Nanobody variants against the archaeal sulfur reduction protein DsrE

The surface of DsrE that this nanobody covers spans helices, strands and a loop, with charged side chains lying beside hydrophobic ones. Every structure and binding outcome here is computed, not measured.

Target sequence: MTRTLTILLTRGPYVSEAADMAMKTALAARRRGYDVNIFLYLDGAWVSHIVGEKDYNNPGEWLRSAIKRGARVDQCERCTEARDLHQGDINEGIDISGSFRFIDMMSASDRVLTFGG

Starting nanobody: QVQLVESGGGMVQPGGSLRLSCAASGFTFSNYHMSWVRRAPGKGPEWVSTINSASNQIDYADSVKGRFTISRDNAKNTLYLQMNSLKPEDTALYYCAKDVSRPNLESGYWGQGTQVTVSS

Predicted starting complex, target first:
Amino acid sequence: MTRTLTILLTRGPYVSEAADMAMKTALAARRRGYDVNIFLYLDGAWVSHIVGEKDYNNPGEWLRSAIKRGARVDQCERCTEARDLHQGDINEGIDISGSFRFIDMMSASDRVLTFGG
Amino acid sequence: QVQLVESGGGMVQPGGSLRLSCAASGFTFSNYHMSWVRRAPGKGPEWVSTINSASNQIDYADSVKGRFTISRDNAKNTLYLQMNSLKPEDTALYYCAKDVSRPNLESGYWGQGTQVTVSS
């Protein structure tokens, strides 16, 4: 009876609250026992690039915490390439994929939440 | 260009085991989730299993759960499928696949396939 939540993030960090809310929602869902998928699309891909430790709360930190708690994270390949990002430029535990993976995530989920619209 | 080459198929009796391999090239294998898809005679494609890049997110079709094990060796760019307790219903051409989704298996990259035949 495990429920699955998929989170789509399309807007970048530090330009609105979208990335913050998406990552915090993922963490809250994990704490409540949901299986959580995260798909980073368009400017949402920039969250993956927040790899450094900082002395303030940030979306990269929340993303890493979600991954540590078992969230599945995929990032759009074209979005990653278009931003000149490579596997070594992003947080560990993120798979690079495409819309086919997001479609798969949606088809296996009870709920899909979109942040950034 | 993406190239996927499957091997390890053959004929086995019911209850037997086989281990399939898929050699991948033309992309950074370690970055992508990979899947096995099979096609039985006269049937459309059936998703079998998917494994993510780190091997810590693995899914199986209900029909093979508990009998099949997907794995990967990122250093060797190789995907594996260990098939145990094989049944006649598992007879199919098995494909290694990249960029497929369960609702639309034919949209991705497939190898040439390796035949698995389970018969008494």

Residues are numbered sequentially along each chain, not by an antibody scheme. Each round mutates the baseline, the best nanobody so far. Mutated residues are always the binder's, and the partners they touch are the target's.

Round 1. Lys98 in CDR3 grazes the target's Glu77. Is p.Lys98His a stronger or weaker binder than the baseline? Result: Weaker, by prediction. No reliable pose emerges. Histidine, shorter and mostly neutral, probably suits an acidic neighbour less well.

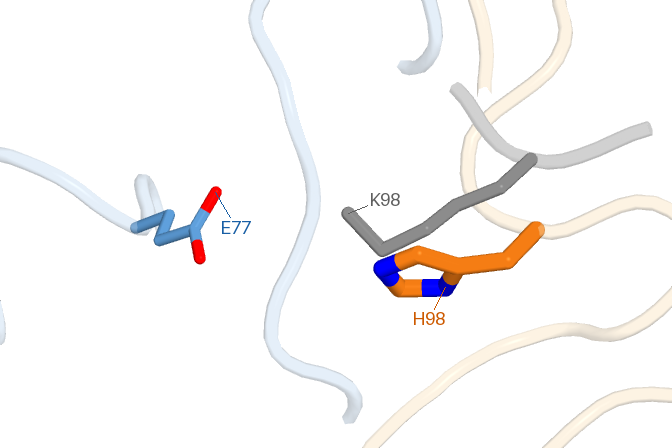
The p.Lys98His site beside Glu77, with the old side chain gray, the new one orange and target residues blue. Only one of the repeated predictions is pictured each time, with dashes for its possible hydrogen bonds; the description keeps to bonds found in a majority of the models.

Round 2. Arg102 in CDR3 makes a salt bridge and a backbone hydrogen bond to Asp104, but lies near the target's like-charged Arg101. How does p.Arg102Asn affect predicted binding? Result: It probably matches the baseline, which stays. Asparagine only brushes Asp104, and the pose shifts, losing bonds to Arg72 while gaining contacts with Ile94 and Ile96. These changes may cancel out.

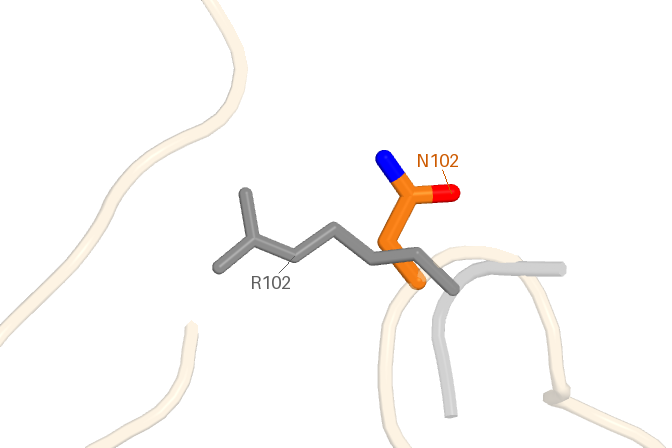
The p.Arg102Asn site, with the old binder laid onto the new pose.

Round 3. Does the binder attach better after p.Arg102Tyr, which replaces the same partner of Asp104? Result: No, it is predicted to attach less well. Its placement is uncertain, but a neutral ring cannot keep the salt bridge.

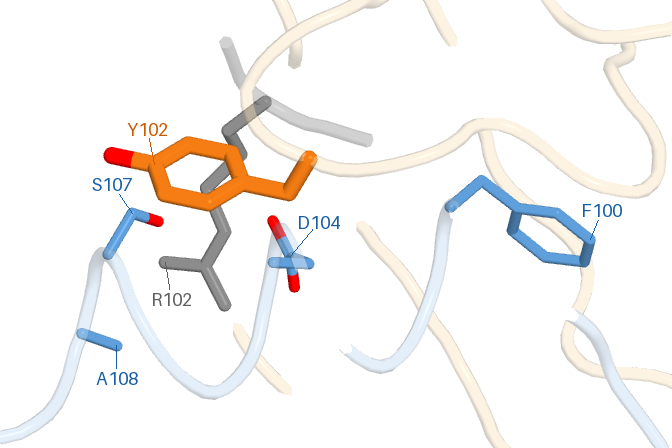
The p.Arg102Tyr variant on the earlier pose, with target Phe100, Asp104, Ser107 and Ala108.

Round 4. Gln57 in CDR2 rests against Arg72 and hydrogen-bonds to it. Does p.Gln57Leu push affinity up or down? Result: Down, in the prediction. No convincing pose forms, perhaps because leucine's side chain cannot accept that bond.

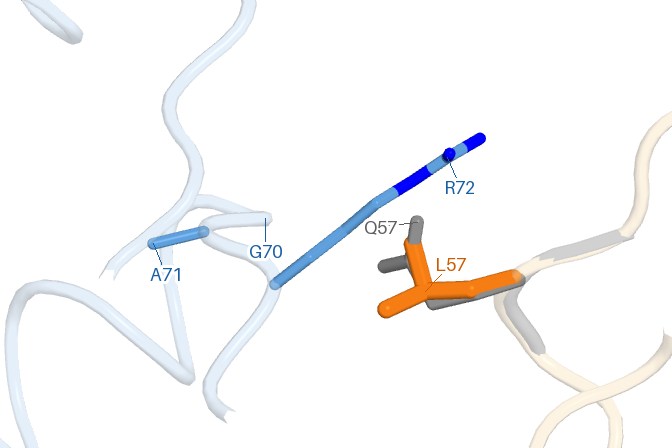
The p.Gln57Leu variant on the earlier pose, with target Gly70, Ala71 and Arg72.

Round 5. Ser53 in CDR2 hydrogen-bonds to Asp95. Does p.Ser53Asp bind more tightly than the baseline? Result: No, predicted binding is weaker. The pose is unresolved, though a larger, acidic side chain could both crowd and repel Asp95.

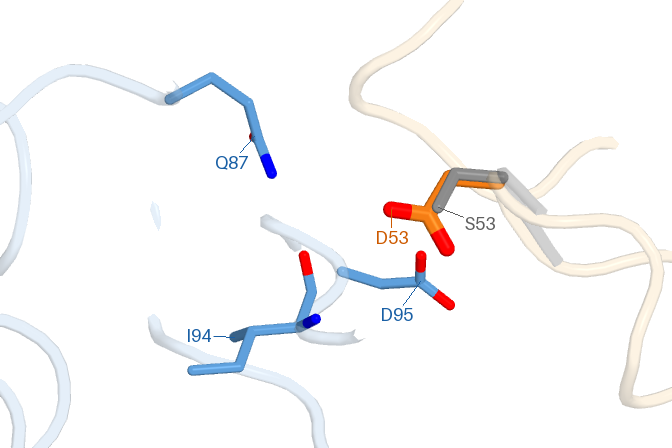
The p.Ser53Asp variant on the earlier pose, with target Gln87, Ile94 and Asp95.

Round 6. Does binding go down after p.Ser53Asn, which swaps the serine bonded to Asp95 for a neutral amide? Result: Yes, it is expected to fall. Again no dependable pose appears. Charge alone cannot explain both replacements, so size probably matters.

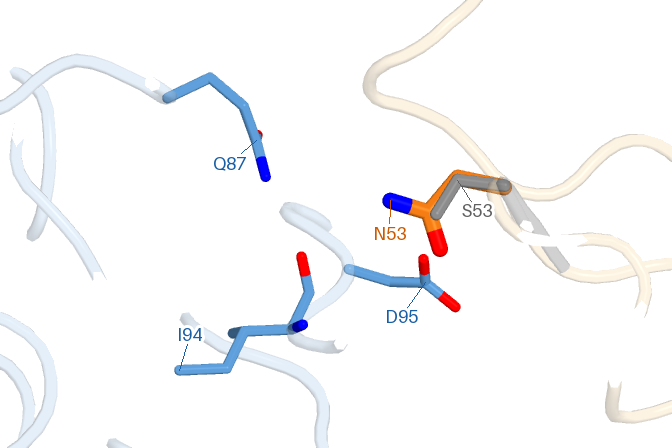
The p.Ser53Asn variant on the earlier pose, with target Gln87, Ile94 and Asp95.

Round 7. Is the binder stronger or weaker with p.Arg102Ile, which puts a branched hydrocarbon where arginine pairs with Asp104? Result: Weaker, as modelled. It cannot be placed with confidence. Like tyrosine, isoleucine may be too hydrophobic for this charged patch.

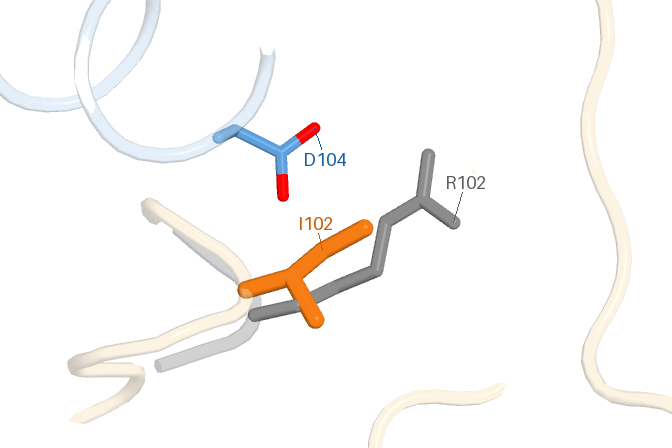
The p.Arg102Ile variant on the earlier pose, with target Asp104.

Round 8. Asn31 in CDR1 only skims Gln87 and Ile96. How does p.Asn31Leu affect predicted binding? Result: It probably outperforms the baseline, and is carried forward. Leu31 nestles against both residues and forms a backbone-to-backbone hydrogen bond with Ile96. The binder's Thr28 and Ser30 reach Gln87, and Lys98 pairs with Glu77, although Asp59 loses its salt bridge to Arg72. Hydrophobic contact with Ile96 likely seats CDR1 more firmly.

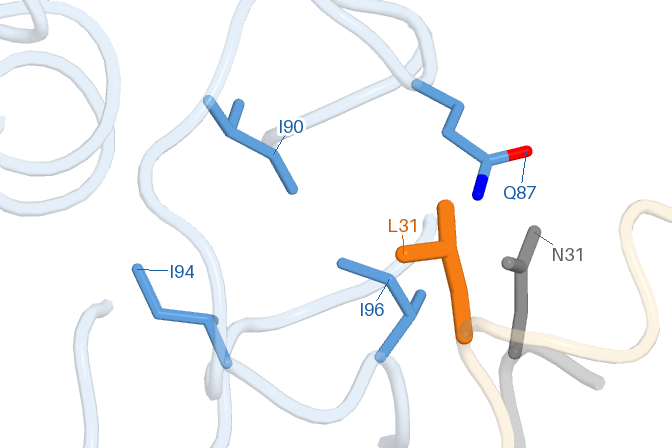
The p.Asn31Leu site, with target Gln87, Ile90, Ile94 and Ile96.

Round 9. Ser53 now hydrogen-bonds to Asp95 through both backbone and side chain. Does the binder attach better after p.Ser53Gly? Result: Yes, far better by prediction, and this becomes the baseline. Glycine keeps the backbone bond. The binder's Asn52 settles against Asp95 and Asp59 regains Arg72, while the Lys98 salt bridge lapses. Removing the side chain may let CDR2 fit more closely.

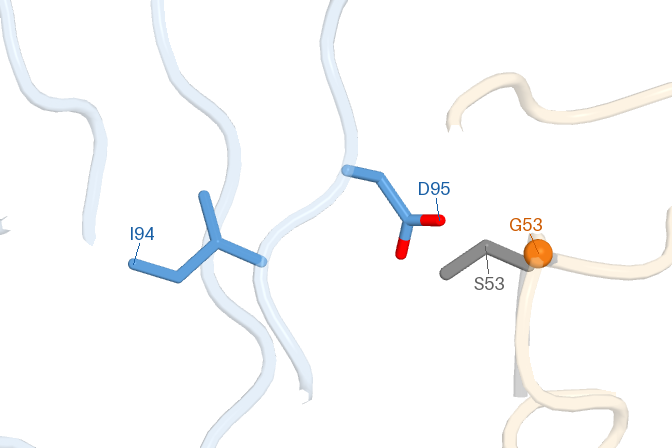
The p.Ser53Gly site, with target Ile94 and Asp95.

Round 10. Asn52 in CDR2 lies against Asp95 and hydrogen-bonds to it. Does p.Asn52Trp move affinity up or down? Result: Sharply down, as computed. No trustworthy pose results. The bulky ring probably cannot fit where the small amide bonded.

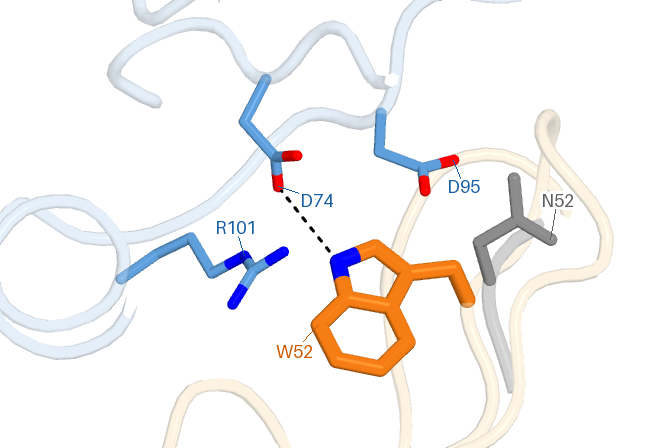
The p.Asn52Trp site, with target Asp74, Asp95 and Arg101.

Round 11. In this baseline, Arg102 makes only glancing contact with Asp104. Does p.Arg102Leu bind more tightly? Result: No, predicted binding is far weaker. Leucine finds no lasting partner, and the binder's Asp99 loses contact with Phe100. This fits the tyrosine and isoleucine outcomes, but the contacts do not explain so large a drop.

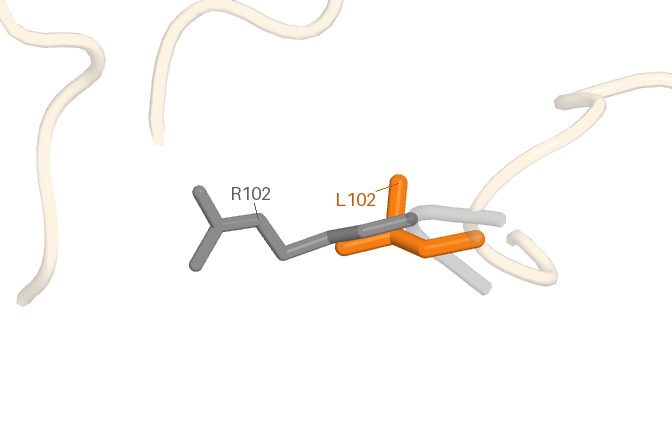
The p.Arg102Leu site, with the old binder laid onto the new pose.

Round 12. Pro103 in CDR3 lightly touches Asp104 and Ser107. Does binding go down after p.Pro103Arg? Result: No, it is predicted to rise, and the mutation is kept. Arg103 presses against both residues. New hydrogen bonds join the binder's Gln57 to Arg101 and its Ser101 to Asp104, and its Asn104 meets Phe100, though the Asp59 salt bridge is lost. A long, positive side chain plausibly suits the helix around Asp104.

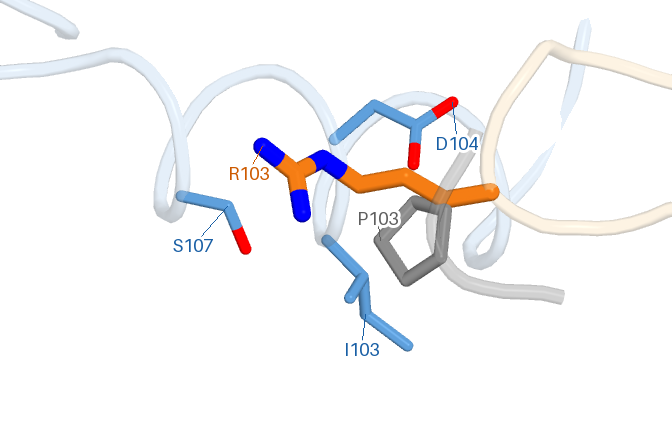
The p.Pro103Arg site, with target Ile103, Asp104 and Ser107.

Round 13. Leu31 sits against Gln87 and Ile96, with a backbone bond to the latter. Is p.Leu31Trp a stronger or weaker binder? Result: Weaker, in the prediction. Tryptophan keeps these contacts and adds Thr80, His86 and Ile90. However, the binder's Ser30 loses its bond to Gln87, and His33 no longer packs against Asp74 and Arg101. The large ring may gain its contacts by displacing its neighbours.

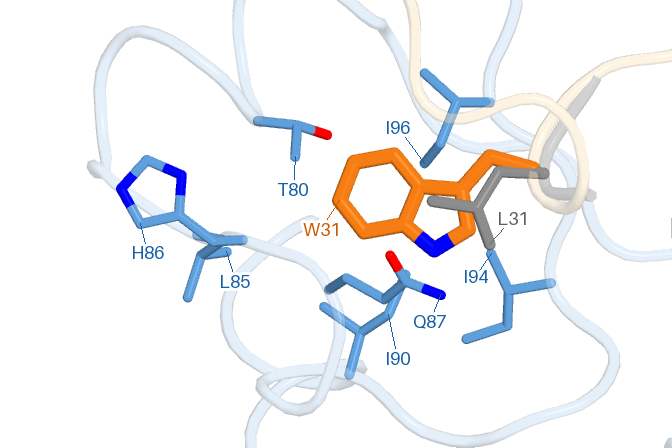
The p.Leu31Trp site, with target residues including Thr80, His86, Gln87, Ile90 and Ile96.

Round 14. How does p.Leu31Asn, which returns the leucine on Gln87 and Ile96 to the starting residue, affect predicted binding? Result: It probably underperforms the baseline by a wide margin. Asparagine retains Ile96 and the backbone bond but releases Gln87, as does the binder's Ser30, and Asn104 leaves Phe100. Leucine's benefit thus seems to go beyond the backbone bond.

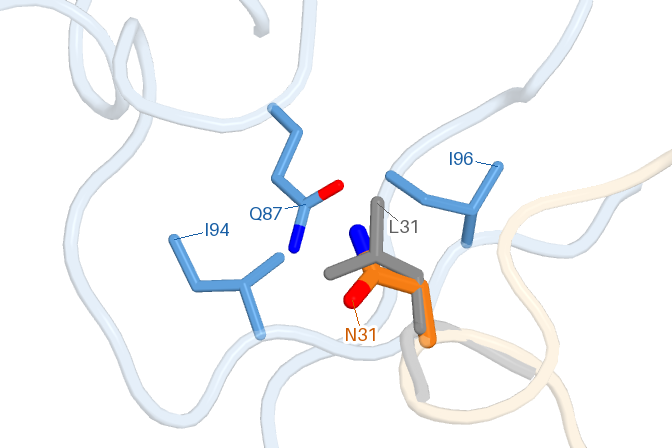
The p.Leu31Asn site, with target Gln87, Ile94 and Ile96.

Round 15. Gly53 bonds to Asp95 through its backbone. Does the binder attach better after p.Gly53Asp? Result: No, it is expected to attach far less well. No clear pose is found. Crowding and charge repulsion are likely, as in round 5.

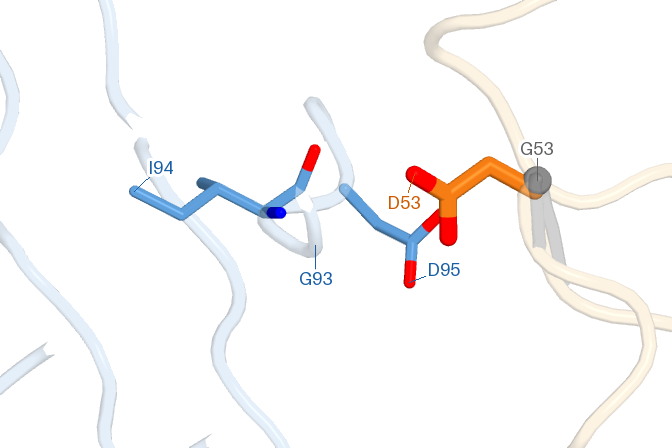
The p.Gly53Asp variant on the earlier pose, with target Gly93, Ile94 and Asp95.

Round 16. Does p.Asn52Met, replacing the amide that touches and bonds to Asp95, push affinity up or down? Result: Far down, by prediction. The pose is again uncertain. Flexible methionine suffers as bulky tryptophan did, suggesting that this position needs a compact hydrogen-bond donor.

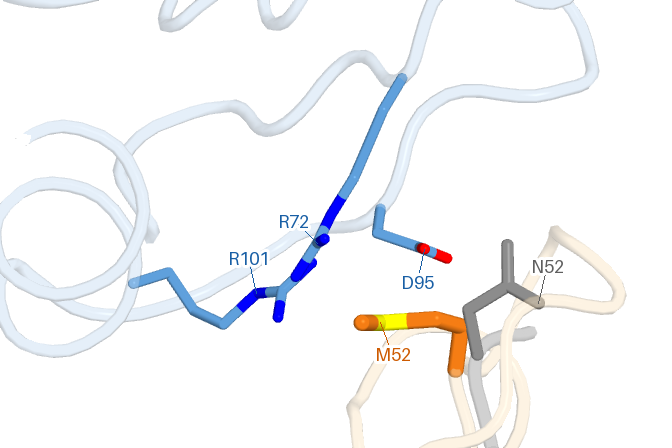
The p.Asn52Met site, with target Arg72, Asp95 and Arg101.

Round 17. Gly53 offers Asp95 only its backbone. Does p.Gly53Ser bind more tightly? Result: No, modelled binding is weaker. Serine adds a side-chain hydrogen bond to Asp95, but the binder's Gln57 loses Arg101 and its Arg103 loses Ser107. The extra bond apparently costs a better fit elsewhere.

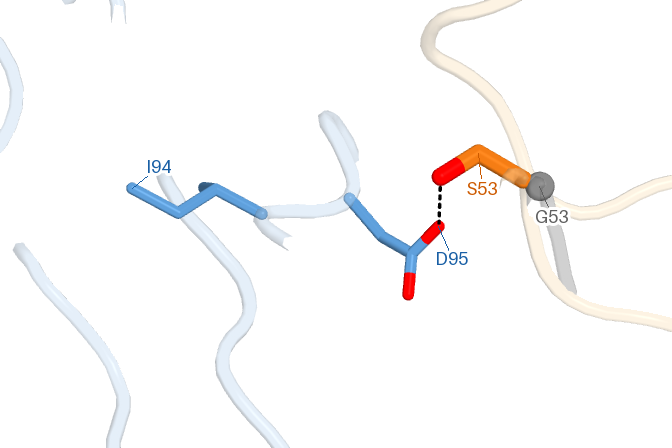
The p.Gly53Ser site, with target Ile94 and Asp95.

Round 18. In the current baseline, Lys98 again forms a salt bridge with Glu77. Does binding go down after p.Lys98Asn? Result: Yes, it is predicted to fall steeply. No reliable pose remains. Like histidine, asparagine lacks lysine's reach and full charge, which may also offset the binder's acidic Asp99 near Glu77.

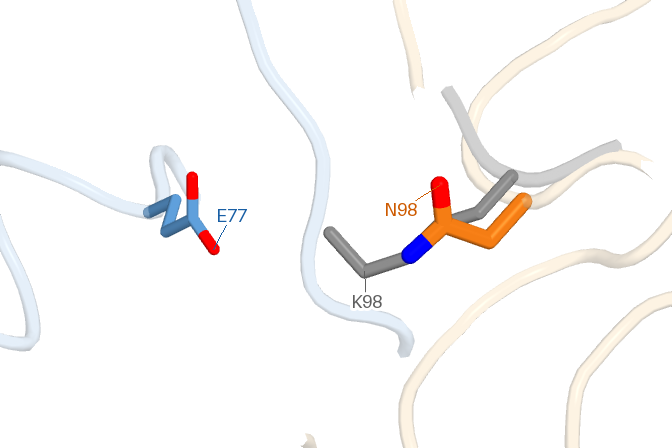
The p.Lys98Asn variant on the earlier pose, with target Glu77.

The best design is the one from round 12, carrying p.Asn31Leu, p.Ser53Gly and p.Pro103Arg. It is predicted to bind far better than the start, with a confidently modelled interface.

Final nanobody: QVQLVESGGGMVQPGGSLRLSCAASGFTFSLYHMSWVRRAPGKGPEWVSTINGASNQIDYADSVKGRFTISRDNAKNTLYLQMNSLKPEDTALYYCAKDVSRRNLESGYWGQGTQVTVSS

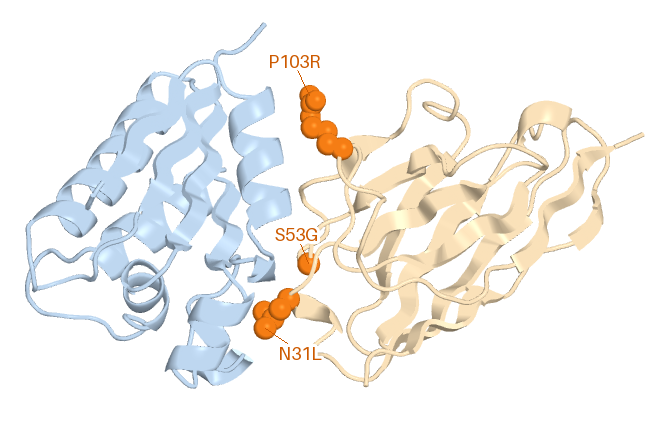
The final complex, with the target pale blue, the binder pale orange and side chains that differ from the start as orange spheres.

What does this target want from a binder? In CDR1, the predictions favor a medium-sized hydrophobic residue, Leu31, against the target's Gln87 and Ile96. Beside it, the binder's Tyr32 and His33 hydrogen-bond to Glu77 and Asp74, although neither is varied here. In CDR2, they favor compact, polar Asn52 and side-chain-free Gly53 at the target's Asp95, with polar Gln57 reaching Arg72 and Arg101. In CDR3, they favor long, positive side chains, Lys98 facing Glu77 and Arg103 facing Asp104, while nearby binder residues cover Phe100. Position 102 appears best kept polar.

The predictions argue against tryptophan or asparagine at binder position 31, added bulk or negative charge at 53, shorter neutral residues at 98, and hydrophobic replacements at 52, 57 or 102. They favor the fit of the whole interface over extra contacts at any one residue.